The target is a DUF6252 family protein from Aureivirga, or possibly one domain of it: MRKLLLAIFVFASLVSCEDPVEGVGEDSTYLDEYFNTDDPNDNTPVFQVNKDDSTWTGVAFNFEKEEGKITINATRGEETLKLVVNANGAGNFPLLITDPDDLDNTFGAIFTNQNGIVYTSTSGNNYIVIDLLDTENNIINGEFELNLVNTENADDVIVWTNGKFKNVSQVTAE

The starting design is an 80-residue minibinder: QSLEERARLSALEEKIEERGMSKKEVYWMMYQIDEIIGEYAGTIDFDERVDAIDEVIKNNPDASANELNNKIYLAVKALQ

In silico complex, binder last:
């Protein structure tokens, strides 16, 4: 009964081991439709944002919550994005860095690229909208935009637009 | 690309399907697993990576798709 996306997945692995499947005329939105929809009945987890002119999609992502602090983490390869929100629930919150000299204890946004270069929300437009913090199912949904500045080079800025996360689960004890 | 490797991934998908996840969640999970396996290709043996994933699935019967994905990611990363 199950139509085999796995069979397609397995066959695609066989056929495209030598050739990545991203050709012109191929509908790349096939995977986008499965992972990036605004359908409120679609429970697929999402963490996605435009990083300058390119889509950045989290491979692993979660949130942590304690009194007055919600931390949202996303990772793609060696790249990490952390959003530290002074919040207890839904609302609109600033993400401007509050303690640039102590990044382990700051509110704001922190991105570390694959070379270990650190970018922080020290200027510009930095905010998050938490649409839902569901304490029954321990999930968080929302949107964000960021202006992240290289801590060692103020002219090196990454602009993050159309950030969204949906059905992001709370960290479980390790 | 071997038939053995594909059979192993099909077995993982079957286990994920048996958890009652939606069709979209199963597709998402298999896409994530492919991404995670591919990230460590050439450093960790394929069978070792799949074994780690299989163990996480087995030991976390009630985890949501995102929770399971996060645990899978950490387990494969820890093989480094």
């Amino acid at each position: 009964m199950r139509k085999l996306l796995l069979a397609i997945f397995v066959f695609a692995s066989l056929v495209s081991c030598e050739d990545p499947v991203e050709g012109v005329g191929e509908d790349s939105t096939y995977l986008d439709e499965y992972f990036n929809t605004d359908d409120p009945n679609d429970n697929t987890p999402v963490f996605q944002v435009n990083k300058d002119d390119s889509t950045w999609t989290g491979v692993a992502f979660n949130f942590e919550k304690e009194e007055g602090k919600i931390t949202i983490n996303a990772t793609r390869g060696e790249e990490t994005l952390k959003l530290v929100v002074n919040a207890n629930g839904a609302g609109n919150f600033p993400l401007l860095i509050t303690d640039p000299d102590d990044l382990d204890n700051t509110f704001g946004a922190i991105f570390t690229n694959q070379n270990g270069i650190v970018y922080t929300s020290t200027s510009g437009n930095n905010y998050i909208v938490i649409d839902l913090l569901d304490t029954e199912n321990n999930i968080i949904n929302g949107e964000f935009e960021l202006n992240l500045v290289n801590t060692e080079n103020a002219d090196d800025v990454i602009v993050w637009t159309n950030g969204k996360f949906k059905n992001v689960s709370q960290v479980t004890a390790e | 690309q071997s038939l053995e490797e594909r059979a192993r991934l099909s077995a993982l998908e079957e286990k994920i399907e048996e958890r009652g996840m939606s069709k979209k969640e199963v597709y998402w999970m298999m896409y994530q697993i492919d991404e995670i396996i591919g990230e460590y290709a050439g450093t960790i043996d394929f069978d070792e990576r799949v074994d780690a994933i299989d163990e996480v699935i087995k030991n976390n019967p009630d985890a949501s798709a995102n929770e399971l994905n996060n645990k899978i990611y950490l387990a494969v990363k820890a093989l480094q």

The site combines several kinds of target surface. Helices supply the nonpolar side chains of Leu31, Tyr34 and Phe35, a loop runs from Asp42 to Pro45, and a strand offers backbone hydrogen-bonding groups at Val59 and Phe61, with Gly77 and Ser169 on flanking loops. The binder meets it mainly with helix 2, which carries Lys24, Tyr27, Trp28 and Tyr31, and helix 4, which carries Asn66, Asn69 and Asn70.

All structures and outcomes here are model predictions, untested by experiment. Each mutant is compared with the reference, the best design up to that point.

## Mutant 1: N66V

N66V, in helix 4, is predicted to be very harmful. The binder's Asn66 rests against target Pro45, Phe61 and Ser169 and hydrogen-bonds to the backbone of the latter two. Valine has a similar size but no polar side-chain atoms, and the mutant cannot be placed on the target with confidence. Losing those bonds is a likely cause, and the starting design remains the reference.

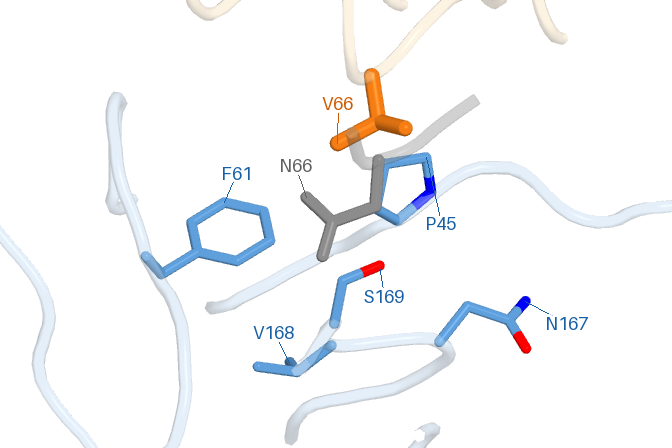
N66V beside target Pro45, Phe61 and Ser169, with the old side chain in gray, the new one in orange and target residues in blue. In every panel, a dashed line is a polar contact in that particular model; the text follows the consensus of the predictions, so the two can differ.

## Mutant 2: E67Q

One position further along, E67Q is predicted to be harmless but no help, and is not kept. Binder Glu67 lies against target Ser169 and Thr172. In a shifted pose, glutamine only grazes these and Gln170, suggesting that neither the charge nor the close fit matters much.

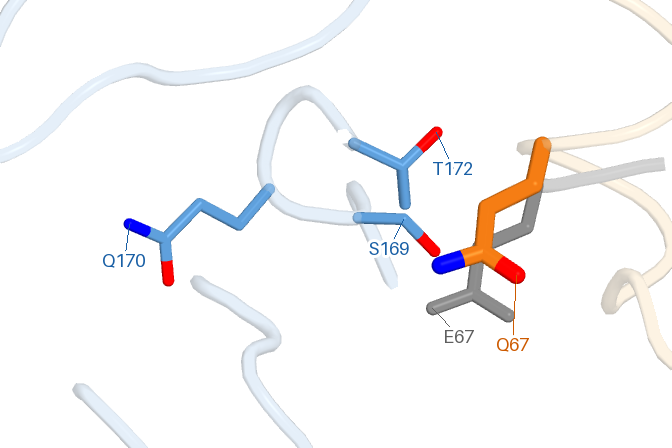
E67Q with target Ser169, Gln170 and Thr172.

## Mutant 3: E17D

E17D, in helix 1, ranks level with the reference and is set aside. Neither acid holds a lasting contact with the target. A salt bridge appears elsewhere, between binder Glu35 and target Arg2, without evident benefit.

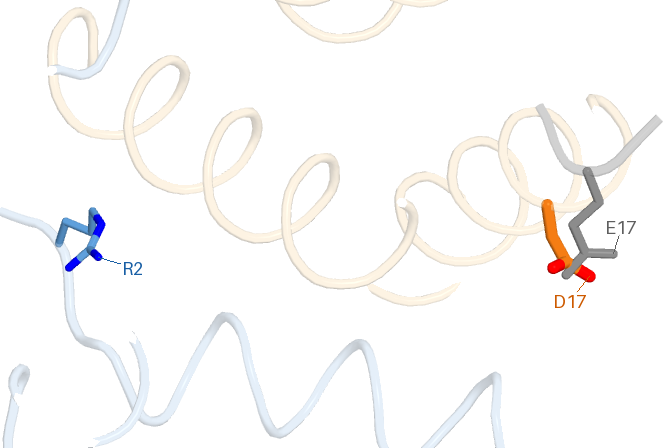
E17D with target Arg2.

## Mutant 4: R49M

The helix 3 edit R49M scores above the reference and replaces it. Neither arginine nor methionine engages the target steadily, so the contacts do not explain the gain. An effect on the binder's own fold or charge is possible.

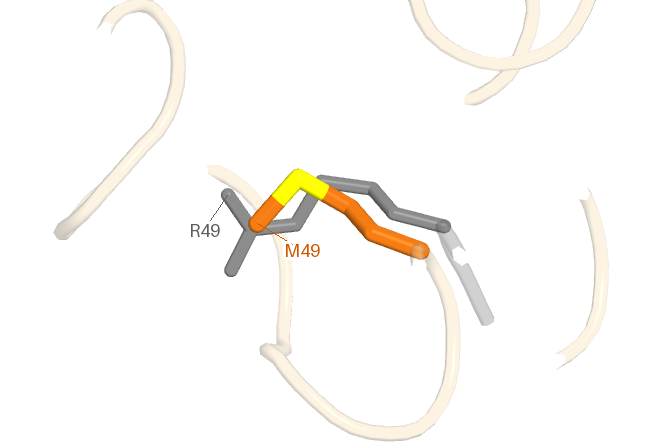
R49M, with no target residue close enough to be drawn.

## Mutant 5: K24M

With K24M, in helix 2, predicted binding is much weaker, and the edit is dropped. Binder Lys24 lays its chain against target Tyr34 and forms a salt bridge with Asp42. Methionine keeps a long, flexible chain but lacks the charge, and it merely brushes target Thr44. The pose moves, bringing binder Glu39 near the like-charged target Glu78. The salt bridge probably helps hold helix 2 in place.

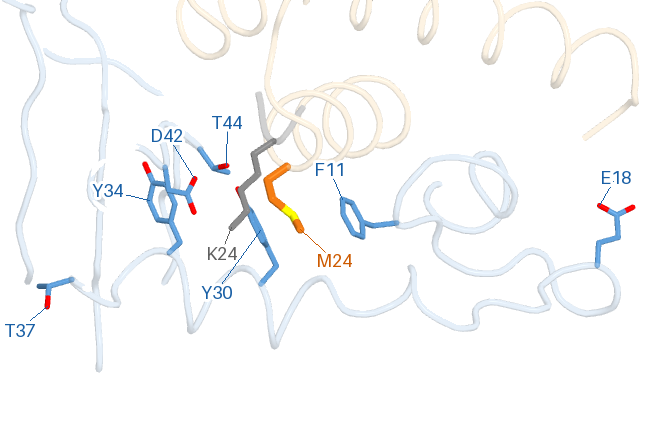
K24M with target residues including Tyr34, Asp42 and Thr44.

## Mutant 6: E25N

At the next position, E25N ranks far higher and joins R49M in the reference. Binder Glu25 hardly reaches target Asn43 and Thr44, whereas asparagine hydrogen-bonds to both. The pose adjusts, and binder Lys24 now also leans on target Phe35. A neutral amide can both donate and accept hydrogen bonds, which plausibly suits a polar loop that already carries the negative charge of Asp42.

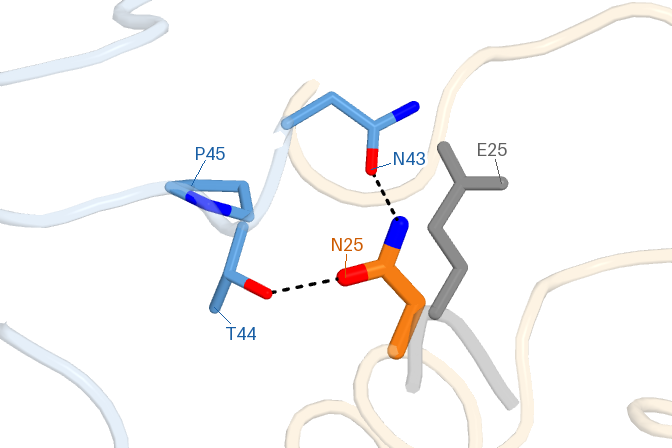
E25N with target Asn43, Thr44 and Pro45.

## Mutant 7: E39I

E39I, further along helix 2, is predicted to be harmful and is not adopted. Binder Glu39 sits against target Gly77 and hydrogen-bonds to its backbone. Isoleucine touches both Gly77 and Val59 but cannot make that bond, and the added nonpolar contact apparently fails to compensate.

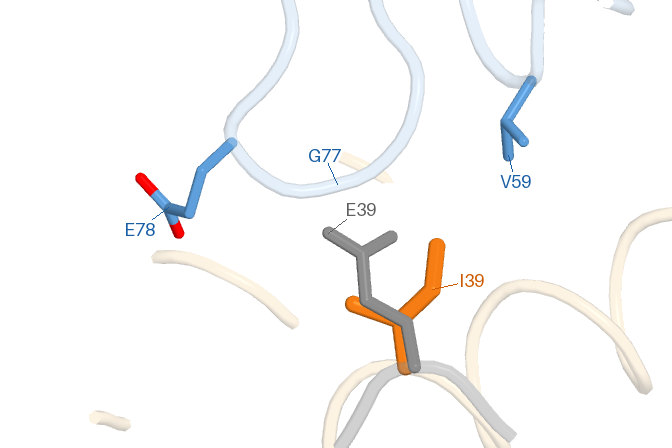
E39I with target Val59, Gly77 and Glu78.

## Mutant 8: R6L

Predicted binding is essentially unchanged by R6L, so the reference stands. This helix 1 position has no persistent target contact as either arginine or leucine. Removing an arginine outside the interface is therefore no general recipe for a gain like that of R49M.

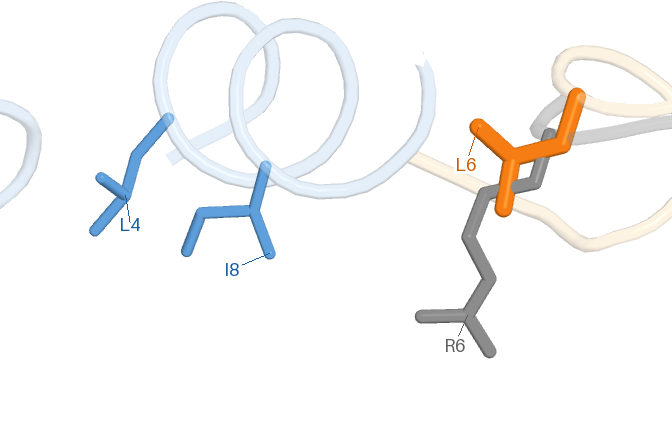
R6L with target Leu4 and Ile8.

## Mutant 9: K24Q

K24Q scores below the reference and is discarded. By now, binder Lys24 contacts target Tyr34, Phe35, Asp42 and Thr44, with a hydrogen bond to the Tyr34 backbone and the salt bridge to Asp42. Glutamine retains only the packing against Tyr34, and as the pose shifts, binder Ala65 leaves target Pro45. Polarity alone seems a poor substitute for lysine's reach and charge.

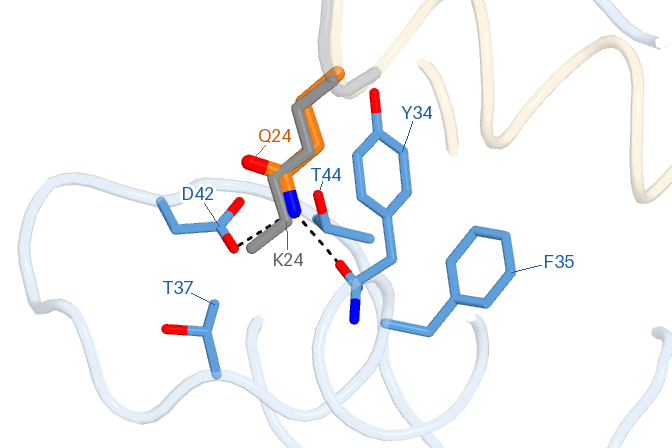
K24Q with target Tyr34, Phe35, Asp42 and Thr44.

## Mutant 10: N70K

N70K, in helix 4, ranks far lower and is rejected. Binder Asn70 hydrogen-bonds to the backbone of target Phe61, while the lysine mutant yields no reliable pose. A long, charged side chain may be hard to accommodate where a short amide meets the strand.

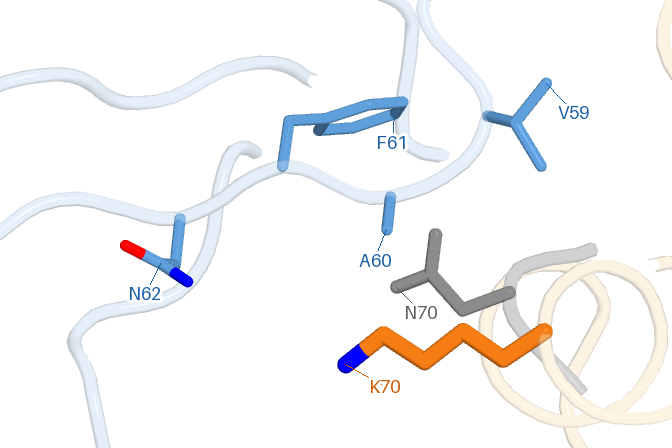
N70K with target Val59, Ala60, Phe61 and Asn62.

## Mutant 11: N25D

Predicted binding is much weaker with N25D, so the binder keeps Asn25. Aspartate has nearly the same shape, yet it loses the hydrogen bonds to target Asn43 and Thr44 and finds no stable replacement. Packing also lapses between binder Lys24 and target Asp42, and between binder Ala65 and target Pro45, while binder Glu39 approaches target Glu78. Both acids fare poorly at position 25, which suggests that asparagine's advantage lies in its neutral, hydrogen-donating amide more than its length.

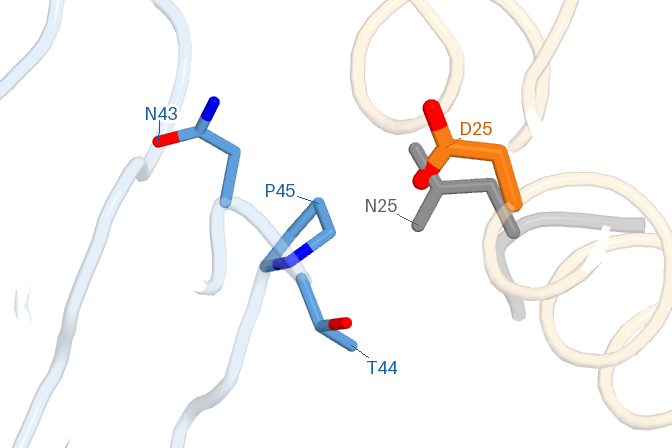
N25D with target Asn43, Thr44 and Pro45.

## Mutant 12: K24W

K24W scores far below the reference, which retains its lysine. Tryptophan gives up the salt bridge to target Asp42 and only skims Tyr34 and Thr44. The displaced binder also loses the contacts of its Trp28, Tyr31 and Ser64 with target Phe35, Leu31 and Ser169, respectively. Nonpolar, polar and aromatic replacements all fall short here, and all lack the positive charge.

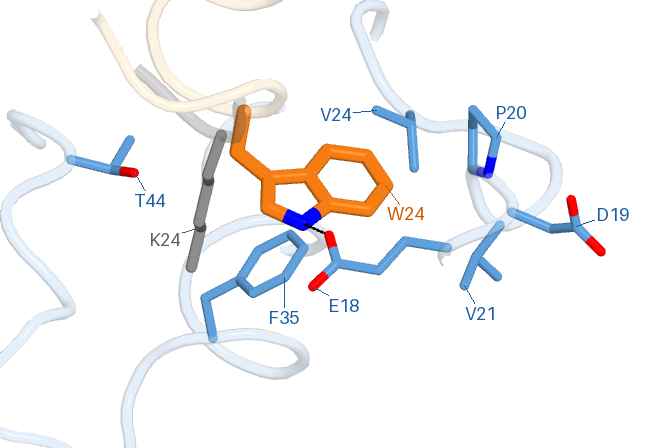
K24W with target residues including Val21, Phe35 and Thr44.

## Mutant 13: Y27I

Y27I, in helix 2, is predicted to be harmless, though it offers no gain and is not carried forward. Binder Tyr27 covers target Val21, Leu31, Tyr34 and Phe35. In a shifted pose, isoleucine keeps just Tyr34 and Phe35. Nonpolar contact with these rings seems sufficient, even without an aromatic side chain.

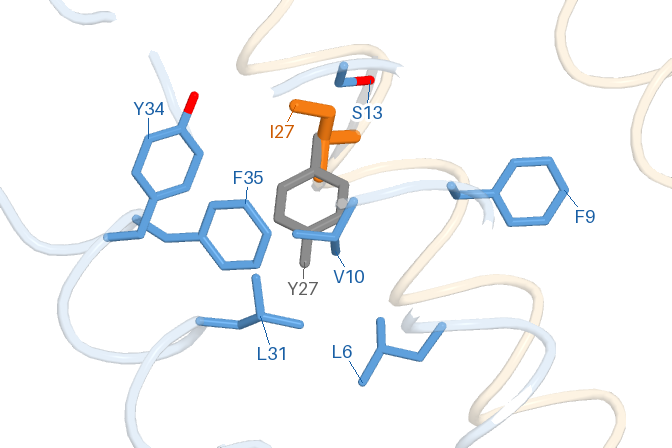
Y27I with target residues including Leu31, Tyr34 and Phe35.

## Mutant 14: N70D

The edit N70D is predicted to be very harmful, and the binder keeps Asn70. Aspartate still hydrogen-bonds to the backbone of target Phe61, and it adds a bond to Asn62 and packing against Ala60. However, the pose changes, separating binder Ser64 from target Ser169 and binder Ala65 from target Pro45. More local contacts need not make a better complex. Taken with N70K, this suggests that a charge of either sign is costly against the strand.

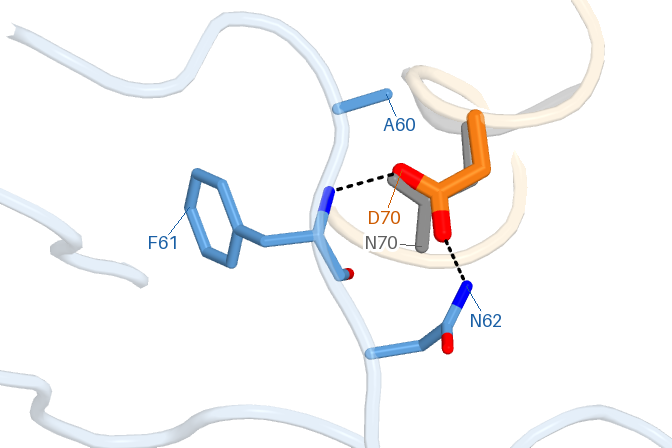
N70D with target Ala60, Phe61 and Asn62.

## Mutant 15: K23R

K23R, in helix 2, ranks about the same as the reference and is left out. Binder Lys23 has only a glancing contact with target Glu18, and arginine an equally faint one with Phe11. The charge is conserved and the position appears peripheral.

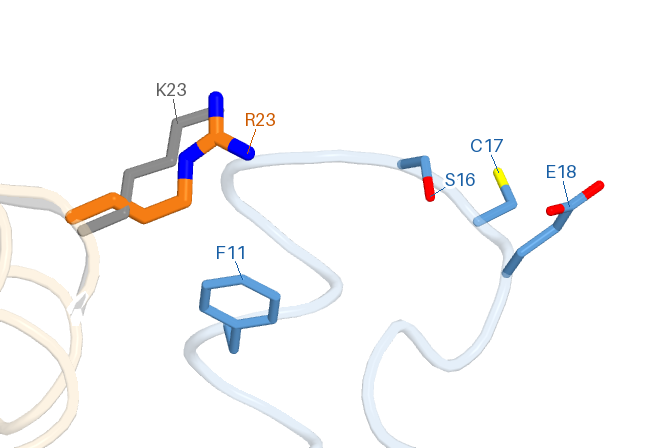
K23R with target residues including Phe11 and Glu18.

## Mutant 16: S64N

S64N, in the loop before helix 4, is predicted to be helpful and enters the reference. Serine and asparagine both hydrogen-bond to target Ser169, so the contacts alone do not account for the improvement. The pose shifts, and the longer side chain may allow the same bond with the binder better seated.

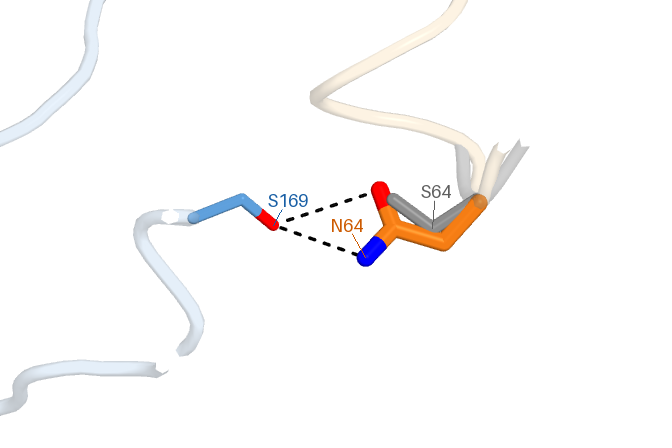
S64N with target Ser169.

## Mutant 17: W28F

W28F, in helix 2, makes predicted binding much weaker and is not retained. Binder Trp28 spans target Phe35, Thr44, Pro45 and Phe61 and hydrogen-bonds to the Pro45 backbone. Phenylalanine, smaller and without a ring NH, keeps only the packing on Pro45 and Phe61. In the altered pose binder Gln32 gains contact with target Val59, but binder Lys24 loses its backbone bond to target Tyr34 and its packing on Phe35 and Asp42. The indole's size and donor group may both matter, though this edit cannot separate them.

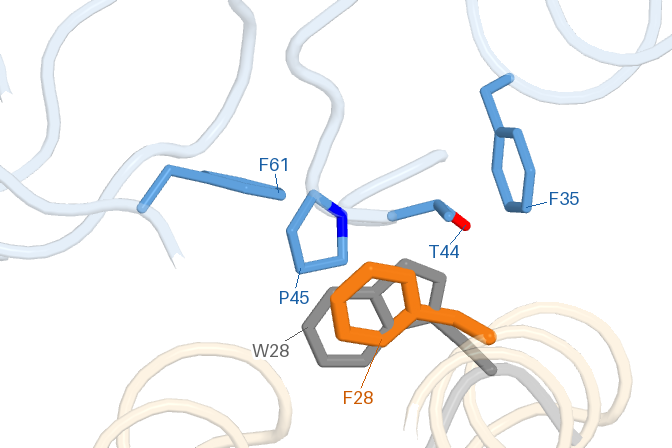
W28F with target Phe35, Thr44, Pro45 and Phe61.

## Mutant 18: E39Q

E39Q scores on a par with the reference, which stays as it is. Glutamine preserves both the packing against target Gly77 and the backbone hydrogen bond. The pose shifts, and binder Gln1 and Asp34 meet target Arg2 and Lys3, respectively, to no net effect. Read alongside E39I, this suggests that position 39 needs the hydrogen bond more than the charge.

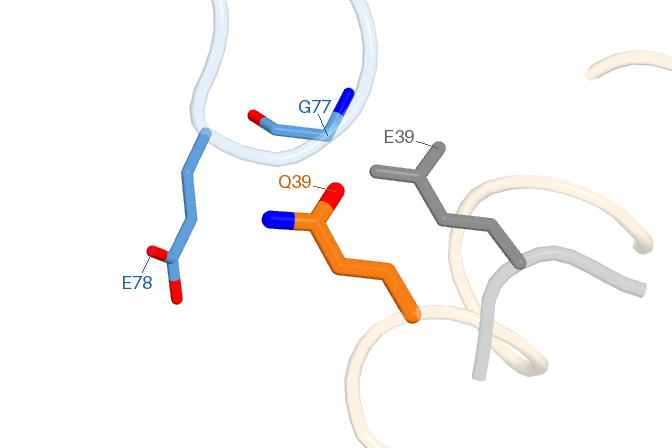
E39Q with target Gly77 and Glu78.

## What the target asks of a binder

The best design carries R49M, E25N and S64N. It ranks far above the start and has a confidently predicted interface.

Its sequence is: QSLEERARLSALEEKIEERGMSKKNVYWMMYQIDEIIGEYAGTIDFDEMVDAIDEVIKNNPDANANELNNKIYLAVKALQ

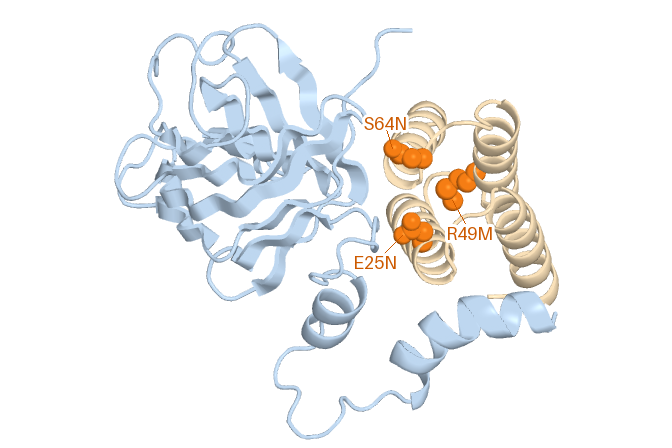
The final complex, with the target in pale blue, the binder in pale orange and the side chains that differ from the start as orange spheres.

On helix 2 of the binder, the predictions favor lysine at 24 to pair with target Asp42, asparagine at 25 to bond with Asn43 and Thr44, and tryptophan at 28 to cover Phe35, Pro45 and Phe61. Position 27 accepts tyrosine or isoleucine against target Tyr34 and Phe35. Position 39 takes glutamate or glutamine, either of which bonds to the backbone of target Gly77.

On helix 4, they favor short, neutral amides facing the target backbone, with binder Asn66 and Asn70 both bonding to target Phe61. Asparagine is also preferred to serine at binder position 64, opposite target Ser169, and methionine to arginine at 49, for reasons the contacts leave open. Binder Tyr31, Gln32, Asn69 and Tyr73 also contact the target but are never varied, so their importance is unknown. Positions 6, 17, 23 and 67 tolerate the edits tried.

The predictions argue against removing the positive charge at binder position 24, placing an acid at 25, shrinking the ring at 28, or putting either charge at 70. They also disfavor exchanging the backbone hydrogen bonds at 39 and 66 for nonpolar side chains.